# Side-chain swaps in a minibinder against an HNH Cas9-type domain

The target was an HNH Cas9-type domain-containing protein from Bacillota, possibly a single domain of it.

Target sequence: MNIPNSEKIYIYERENKRCFYCGKNLKYRQITLDHYIPKSKGGTKEVFNLVLSCRKCNKLKGNRIPRDYEKRIISLFQQAFGDGMIKSEKLIIPREDLEEQILYIDRIEYIEPNFVFQSKYMRFYIKNNTIERIILLGRKYED

Starting minibinder: RLEEELVELFQSGGQRRFVEWLFRRYLSRKGFSPEEQERIIEAAATDPSILAALVKAVEEAIE

In silico complex, binder last:
């Protein structure tokens, strides 16, 4: 899998050097990055859809979508944003307002072709670990 | 190569918060208080030799 070293390091450190599934300690050279929602099922290689995995757990997971995927992916996205891994510099929204709205994300609207997250007031379009576009919903942000 | 990447991300502004996150994790593991961490990170922002030393230490700790 071809991702920047910074993203690989982020995931390694985010998981405290342990396999996401079994908790086994992994050396940096021994890590495998697993698509939480598999690539064959439309999962992209954003940091919030990549988890640190040992080879055994990667094989056991196979090509399945985990039962808790929505809550887990949302949590990983929220964490990645707070950790500074999700870029938002193209947006004209104060970071503090964005942080608040990201906490209220409660569903994944789409997975393909890219992840789209939604809160009550905003829909977040993601590409290459970047919030590329936000559509405002509801009367607070409408004219 | 990683060292150069982290230095560039720190200085570019677009990913500086991420590099600061890495620094805080490293410094926390070394026993630095949050106040000491902020002083060190601030010093790295104004002194390239401090930035380079901190990035190198973080890189070595990953391996």
């Amino acid at each position: 899998m071809n991702i920047p070293n910074s993203e690989k390091i982020y995931i390694y450190e985010r998981e405290n050097k342990r396999c996401f599934y079994c908790g086994k300690n992994l050396k940096y050279r021994q890590i495998t990055l697993d698509h939480y929602i598999p690539k064959s099922k439309g999962g992209t290689k954003e940091v919030f859809n990549l988890v640190l995995s040992c080879r055994k757990c990667n094989k056991l997971k196979g090509n399945r979508i985990p039962r808790d995927y929505e809550k887990r992916i949302i949590s990983l996205f929220q964490q990645a944003f707070g950790d500074g891994m999700i870029k938002s510099e193209k947006l004209i929204i104060p970071r503090e307002d964005l942080e608040e709205q990201i906490l209220y994300i409660d569903r994944i609207e789409y997975i393909e072709p890219n992840f789209v997250f939604q809160s009550k007031y905003m829909r977040f379009y993601i590409k290459n670990n970047t919030i590329e576009r936000i559509i405002l919903l509801g009367r607070k942000y409408e004219d | 190569r990683l060292e150069e990447e982290l230095v560039e991300l720190f200085q570019s502004g677009g990913q500086r918060r991420f590099v600061e996150w890495l620094f805080r994790r490293y410094l926390s593991r070394k026993g630095f208080s949050p106040e000491e961490q902020e002083r060190i990170i601030e010093a790295a922002a104004t002194d390239p030799s401090i930035l380079a030393a901190l990035v190198k230490a973080v890189e070595e700790a990953i391996e």

All structures and binding outcomes described here were computed, not measured.

## E5L/R25I/R29I

E5L/R25I/R29I came out far behind the starting design in the prediction. Binder Glu5 had hydrogen-bonded to target Ser6, while binder Arg25 and Arg29 had formed salt bridges with target Glu13. Hydrocarbon side chains can do neither, which may be why the variant could not be placed reliably on the target.

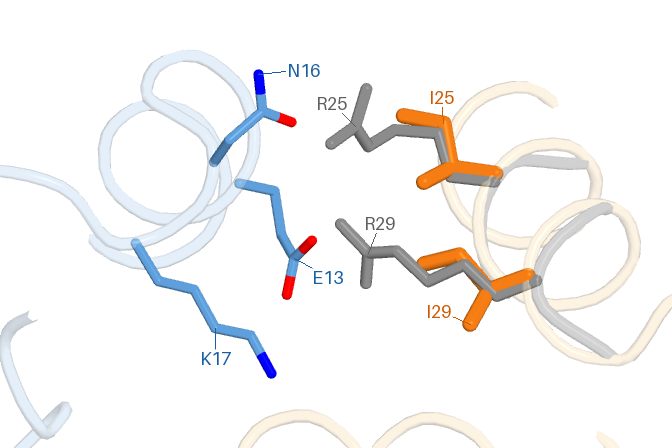
R25I and R29I laid onto the earlier pose, with old side chains gray, new ones orange, and target Glu13, Asn16 and Lys17 blue. Only one of the repeated predictions is pictured each time, with dashes for its possible hydrogen bonds; the discussion ignores those that don't recur across predictions.

## Q15L/R17E/S49E/V58I

The predicted effect of Q15L/R17E/S49E/V58I was negative. Binder Leu15 kept the loop's contact with target Lys87 and added Met85. Binder Glu17 replaced a like-charge pairing with a salt bridge to target Arg95, but lost the packing against Gly84. The helix 4 swaps made no lasting contact. These seemingly favorable changes did not explain the setback, and the starting design remained the running best.

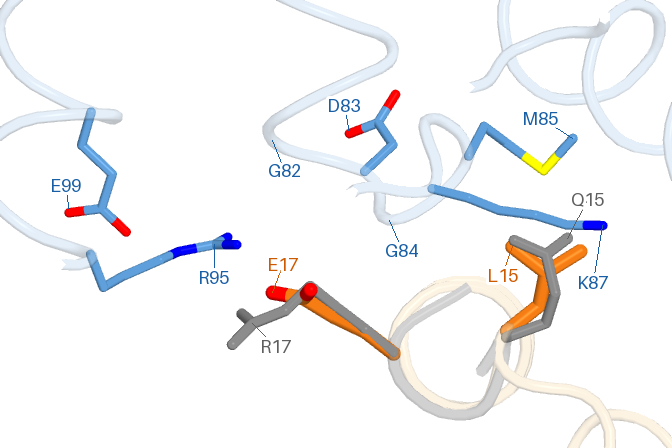
R17E and Q15L near target Gly84, Met85, Lys87 and Arg95.

## Q15D/R25M/I62D

Q15D/R25M/I62D scored far below the starting design, with no dependable binding mode. Binder Ile62 had rested against target Ile9, Tyr12 and Tyr28, a largely hydrophobic patch probably ill suited to aspartate. Binder Met25 could not reproduce the salt bridge to target Glu13, and Q15D altered the loop beside target Lys87, so no single swap could be blamed.

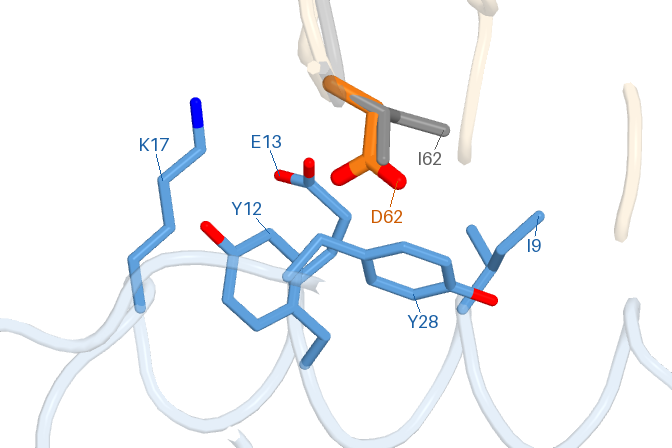
I62D laid onto the earlier pose beside target Ile9, Tyr12 and Tyr28.

## E5S/R25S/I62V

E5S/R25S/I62V was predicted to destabilize the complex greatly and was dropped. Each swap shortened a side chain that had touched the target, and no convincing pose emerged. Serine can form hydrogen bonds, but at binder position 25 it probably lacked the reach and charge that let arginine engage target Glu13 and Asn16.

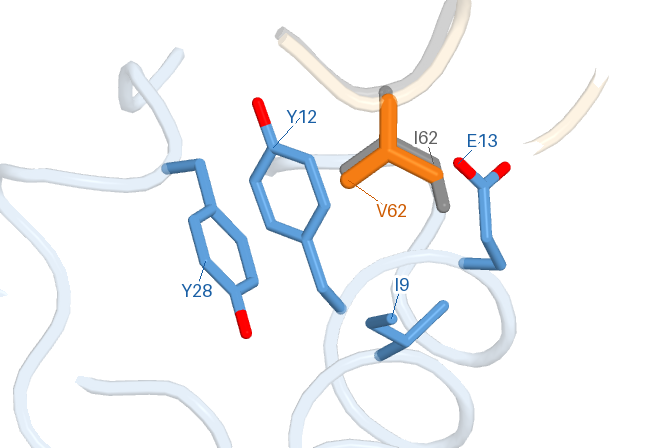
I62V with target Ile9, Tyr12, Glu13 and Tyr28.

## R1S/T46R/I62L

R1S/T46R/I62L came out ahead in the prediction and became the running best. Binder Leu62, in helix 4, met target Ile9, Tyr12 and Tyr28 as isoleucine had, and binder Leu2 gained contact with target Asn5. Leucine branches farther from the backbone and may have fitted the patch better. Binder Ser1 and Arg46 made no persistent contact, though indirect contributions remained possible.

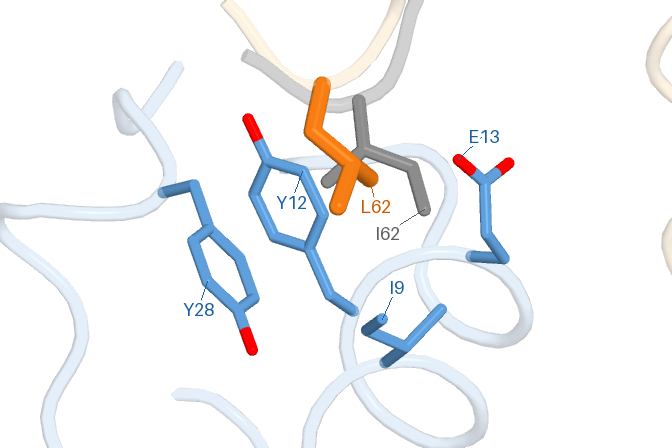
I62L among target Ile9, Tyr12, Glu13 and Tyr28.

## Q15I/R29Y/L62W

Q15I/R29Y/L62W scored far below the new running best, and its placement was uncertain. Binder Gln15 had hydrogen-bonded to the backbone of target Met85, and binder Arg29 had paired with target Glu13. Losing those polar side chains may have hurt, as may the extra bulk of tryptophan at binder position 62.

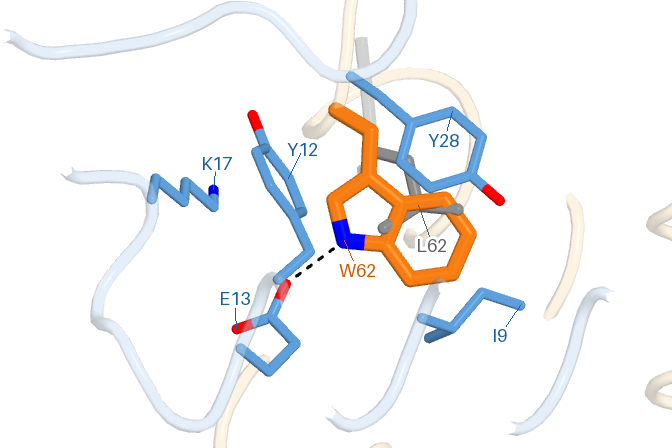
L62W beside target Ile9, Tyr12, Lys17 and Tyr28.

## E5Y/W21R/R25H

For E5Y/W21R/R25H, the predicted effect was strongly negative, and no credible complex formed. Binder Trp21, in helix 2, had lain against target Tyr10, Glu13, Arg14 and Asp83 and hydrogen-bonded to Asp83. Arginine probably could not replace that broad ring. The other swaps also disturbed the binder's partners for target Ser6 and Glu13.

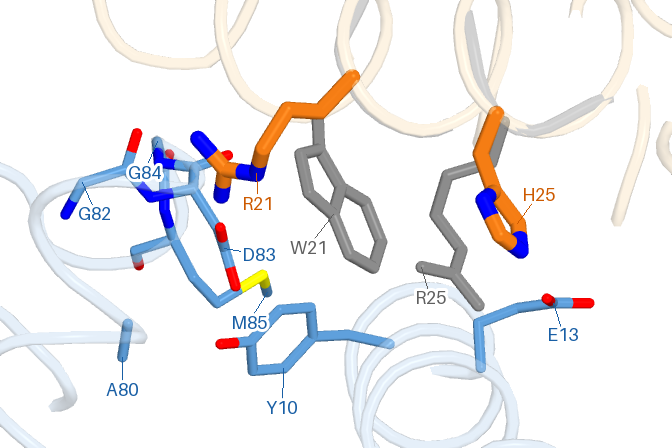
W21R and R25H laid onto the earlier pose near target Tyr10, Glu13 and Asp83.

## W21K/R25Y/R29Y

W21K/R25Y/R29Y fell far behind the running best in the prediction. It removed both binder arginines that had paired with target Glu13, along with the neighboring tryptophan. The binder found no reliable position, suggesting that a lysine and aromatic rings placed elsewhere on the helix could not recreate the original arrangement.

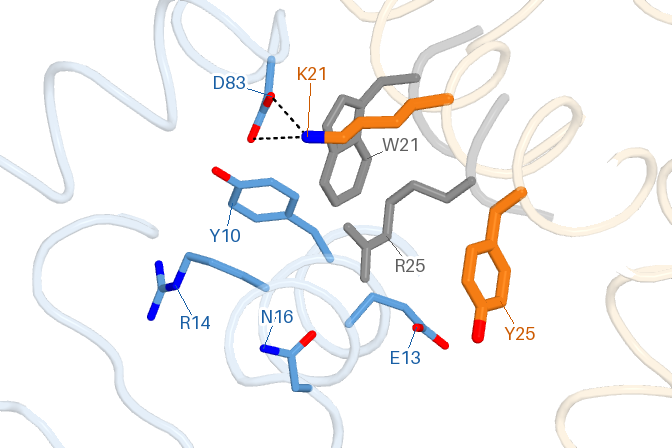
W21K and R25Y with target Tyr10, Glu13, Asn16 and Asp83.

## R17Y/W21D/R25H

A large destabilization was predicted for R17Y/W21D/R25H, whose pose was left unresolved. R17Y removed a positive charge near target Arg95, but in the old pose binder Asp21 would have faced the acidic target residues Glu13 and Asp83. Histidine, shorter and mostly neutral, was also a doubtful substitute for binder Arg25.

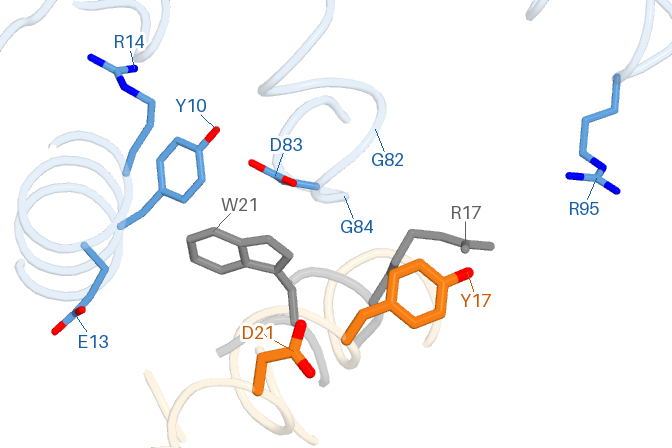
R17Y and W21D near target Tyr10, Glu13, Asp83 and Arg95.

## G14E/S28A/V58I

G14E/S28A/V58I scored above the running best and replaced it. Binder Ala28 and Ile58 had no regular target partners, while binder Glu14, in a loop, approached the like-charged target Glu89. The contacts did not explain the gain. Alanine's preference for helices might have helped the fold, but no variant isolated that swap.

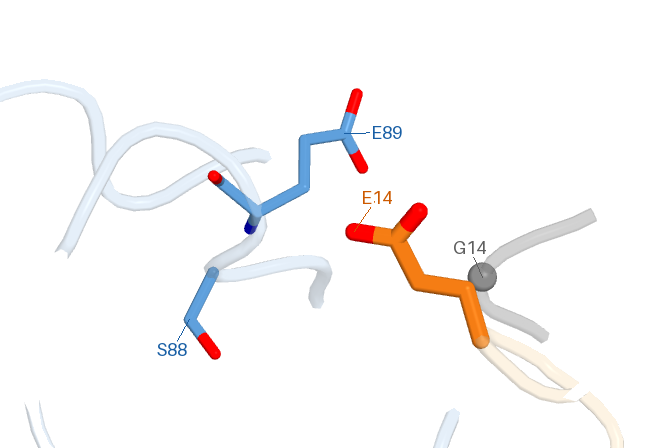
G14E beside target Ser88 and Glu89.

## R17E/P48E/L62I

R17E/P48E/L62I came out behind in the prediction and was set aside. Binder Glu17 again formed a salt bridge with target Arg95 while giving up Gly84. Binder Ile62 kept target Ile9 and Tyr28 but lost Tyr12, and binder Glu48 stayed out of the interface. The lost packing may have outweighed the new charge pair.

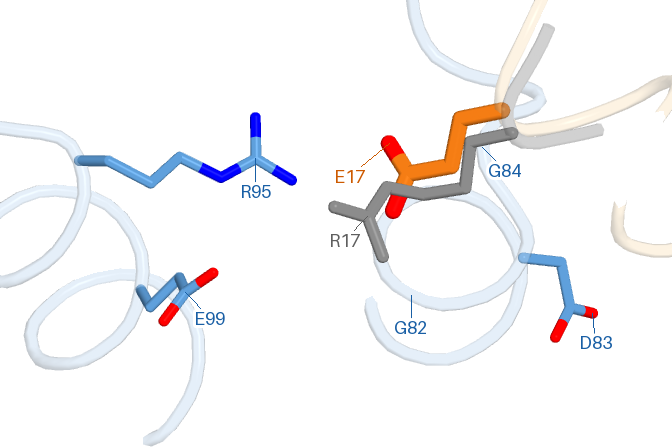
R17E with target Gly84, Arg95 and Glu99.

## E3R/R17E/I50V/A61S

The predicted effect of E3R/R17E/I50V/A61S was positive, making it the running best. This time binder Glu17 stayed against target Gly84 without bridging to Arg95, and the other swapped residues made no sustained contact. Relief of repulsion may have helped, but R17E had also appeared in two losing variants, so the accompanying swaps probably mattered.

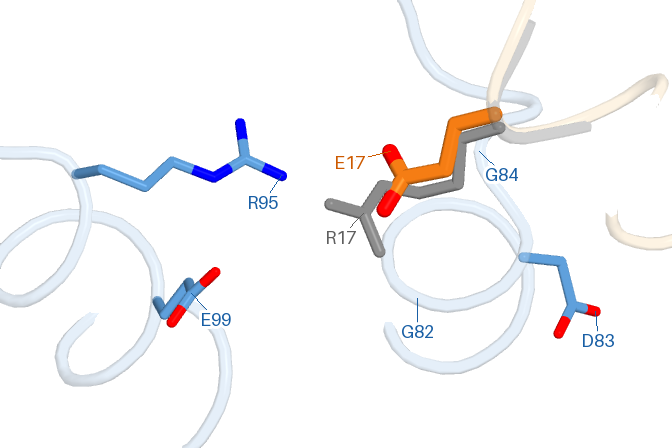
R17E near target Asp83, Gly84 and Arg95.

## Q37F/P48E/L62I

Q37F/P48E/L62I scored below the new running best. Binder Ile62 still touched target Ile9, Tyr12 and Tyr28, and binder positions 37 and 48 remained outside the interface, so the contacts offered no clear cause. P48E and L62I had now lost together twice, leaving their effects inseparable.

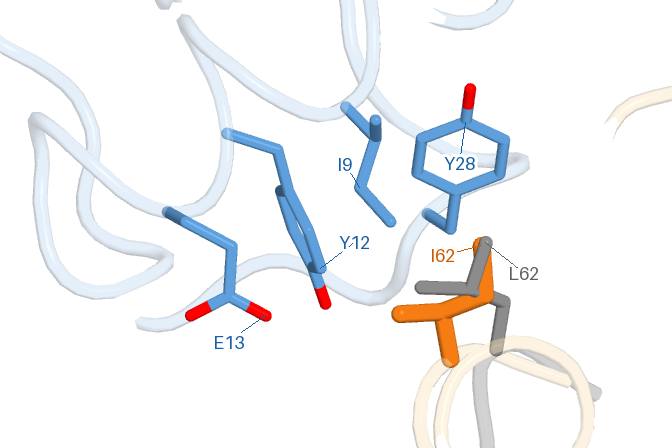
L62I among target Ile9, Tyr12, Glu13 and Tyr28.

## S1H/F18T/W21K/R25L

S1H/F18T/W21K/R25L was predicted to destabilize the complex severely, and it yielded no trustworthy pose. Binder Ser1 had only grazed target Asn5, but binder Phe18 had nestled among target Ser6, Tyr10, Gly84 and Met85. Replacing it together with binder Trp21 and Arg25 probably dismantled the binding face of helix 2.

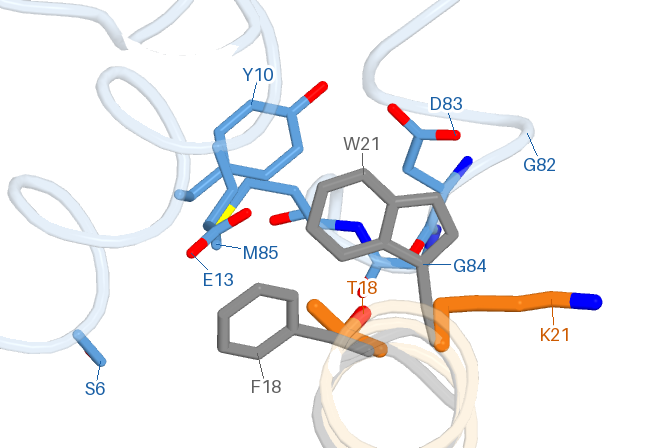
F18T and W21K laid onto the earlier pose near target Ser6, Tyr10, Asp83 and Met85.

## L2S/E5M/L62W

The prediction put L2S/E5M/L62W far behind the running best. In helix 1, binder Ser2 only brushed target Ile9, and binder Met5 touched target Asn5 and Ser6 without glutamate's hydrogen bonds. Binder Trp62 kept the hydrophobic patch and added a hydrogen bond to target Glu13. Elsewhere, binder Gln15 traded target Met85 and Lys87 for Ser6, and binder Phe18 traded target Gly84 for Ile9. The new contacts apparently did not repay the losses.

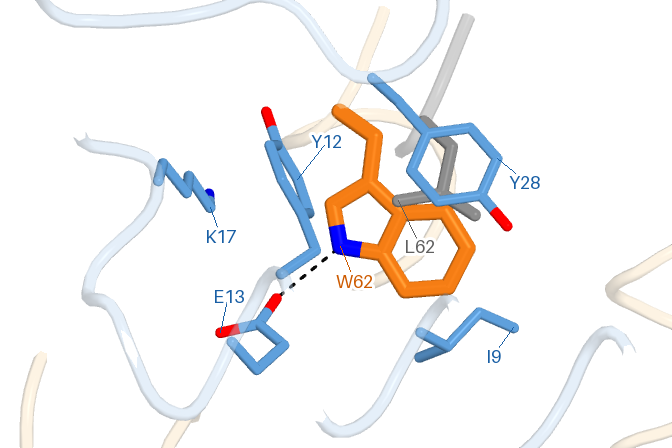
L62W with target Ile9, Tyr12, Glu13 and Tyr28.

## E5S/R25E/L62I

E5S/R25E/L62I had a strongly negative predicted effect, with no well-defined complex. In the old pose, R25E would have turned attraction to target Glu13 into repulsion. Binder Ser5 was also probably too short to preserve glutamate's hydrogen bonds to target Asn5 and Ser6. The share due to L62I was unknown.

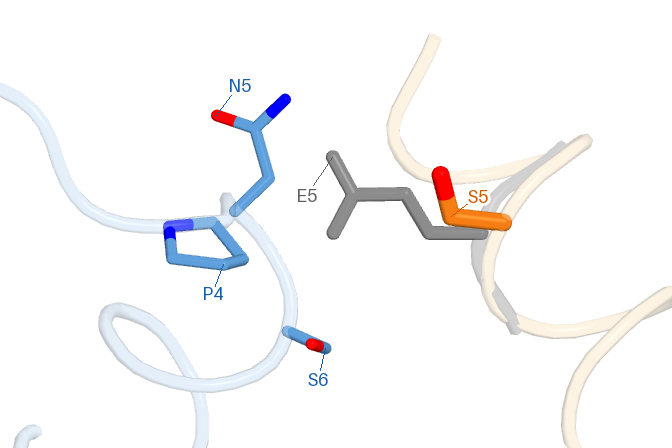
E5S laid onto the earlier pose beside target Pro4, Asn5 and Ser6.

## E17S/W21Y/E63Q

E17S/W21Y/E63Q scored far below the running best. Binder Tyr21 still lay against target Tyr10 and Asp83, but lost the Glu13 contact and the hydrogen bond to Asp83. Binder Ser17 scarcely reached target Gly84, and E63Q removed a faint contact with target Arg29. An aromatic ring alone may not have sufficed at binder position 21, although that swap was not tested separately.

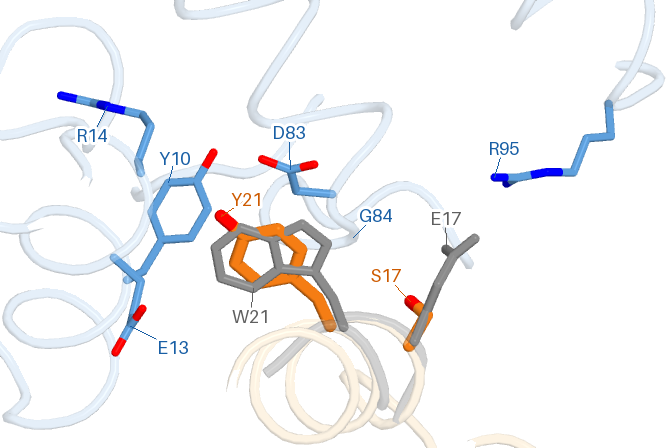
W21Y and E17S near target Tyr10, Glu13, Asp83 and Gly84.

## E17Q/F18S/W21N

E17Q/F18S/W21N came out far behind in the prediction. Binder Gln17 and Asn21 hydrogen-bonded to the backbone of target Gly84, and binder Ser18 to target Ser6. The pose shifted, bringing binder Leu6 and Leu9 into contact, while binder Leu2 lost target Ile9 and binder Glu5 lost its hydrogen bonds to target Ser6. New polar contacts seemed a poor exchange for aromatic packing.

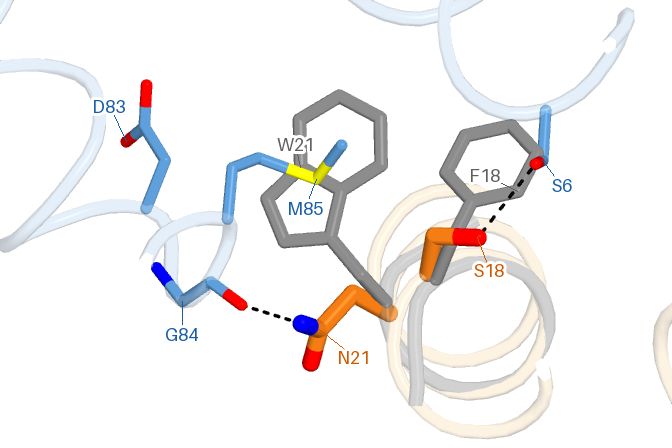
F18S and W21N, with the old binder laid onto the new pose, near target Ser6, Asp83, Gly84 and Met85.

## The final design and what the predictions favor

The best design was the E3R/R17E/I50V/A61S variant, which also carried R1S/T46R/I62L and G14E/S28A/V58I. It scored far above the start, with a confidently predicted interface.

Final sequence: SLREELVELFQSGEQREFVEWLFRRYLARKGFSPEEQERIIEAAARDPSVLAALVKAIEESLE

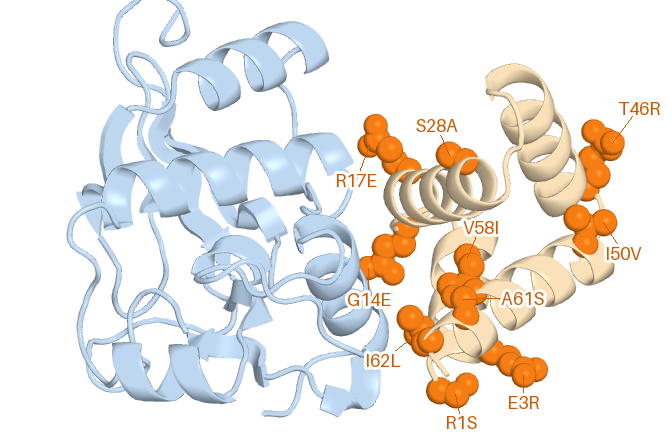
The final complex, with the target pale blue, the binder pale orange, and side chains that differ from the start as orange spheres.

The predictions favored preserving the binding face of helix 2. Binder Phe18 and Trp21 supplied large rings against target Tyr10 and the stretch from Asp83 to Met85, with tryptophan also hydrogen-bonding to Asp83. Binder Arg25 and Arg29 offered long, positive side chains to target Glu13. Every variant that replaced any of them fell far behind, though always with other swaps present.

Around that core, the predictions favored a hydrogen-bonding glutamate at binder position 5 for target Asn5 and Ser6, and leucine at binder position 62 for target Ile9, Tyr12 and Tyr28. Binder Leu2 and Leu22 also covered target Ile9. At the edge, binder Glu14 ended up paired with target Lys87, binder Gln15 bonded to the backbone of target Met85, and binder Glu17 rested on target Gly84, though their individual value was unproven.

The predictions argued against shrinking the aromatic anchors or making them polar, removing positive charge near target Glu13, and putting a charged or very bulky residue at binder position 62. An added salt bridge or hydrogen bond did not guarantee a predicted gain: the variants that advanced kept the core chemistry and mostly changed its surroundings.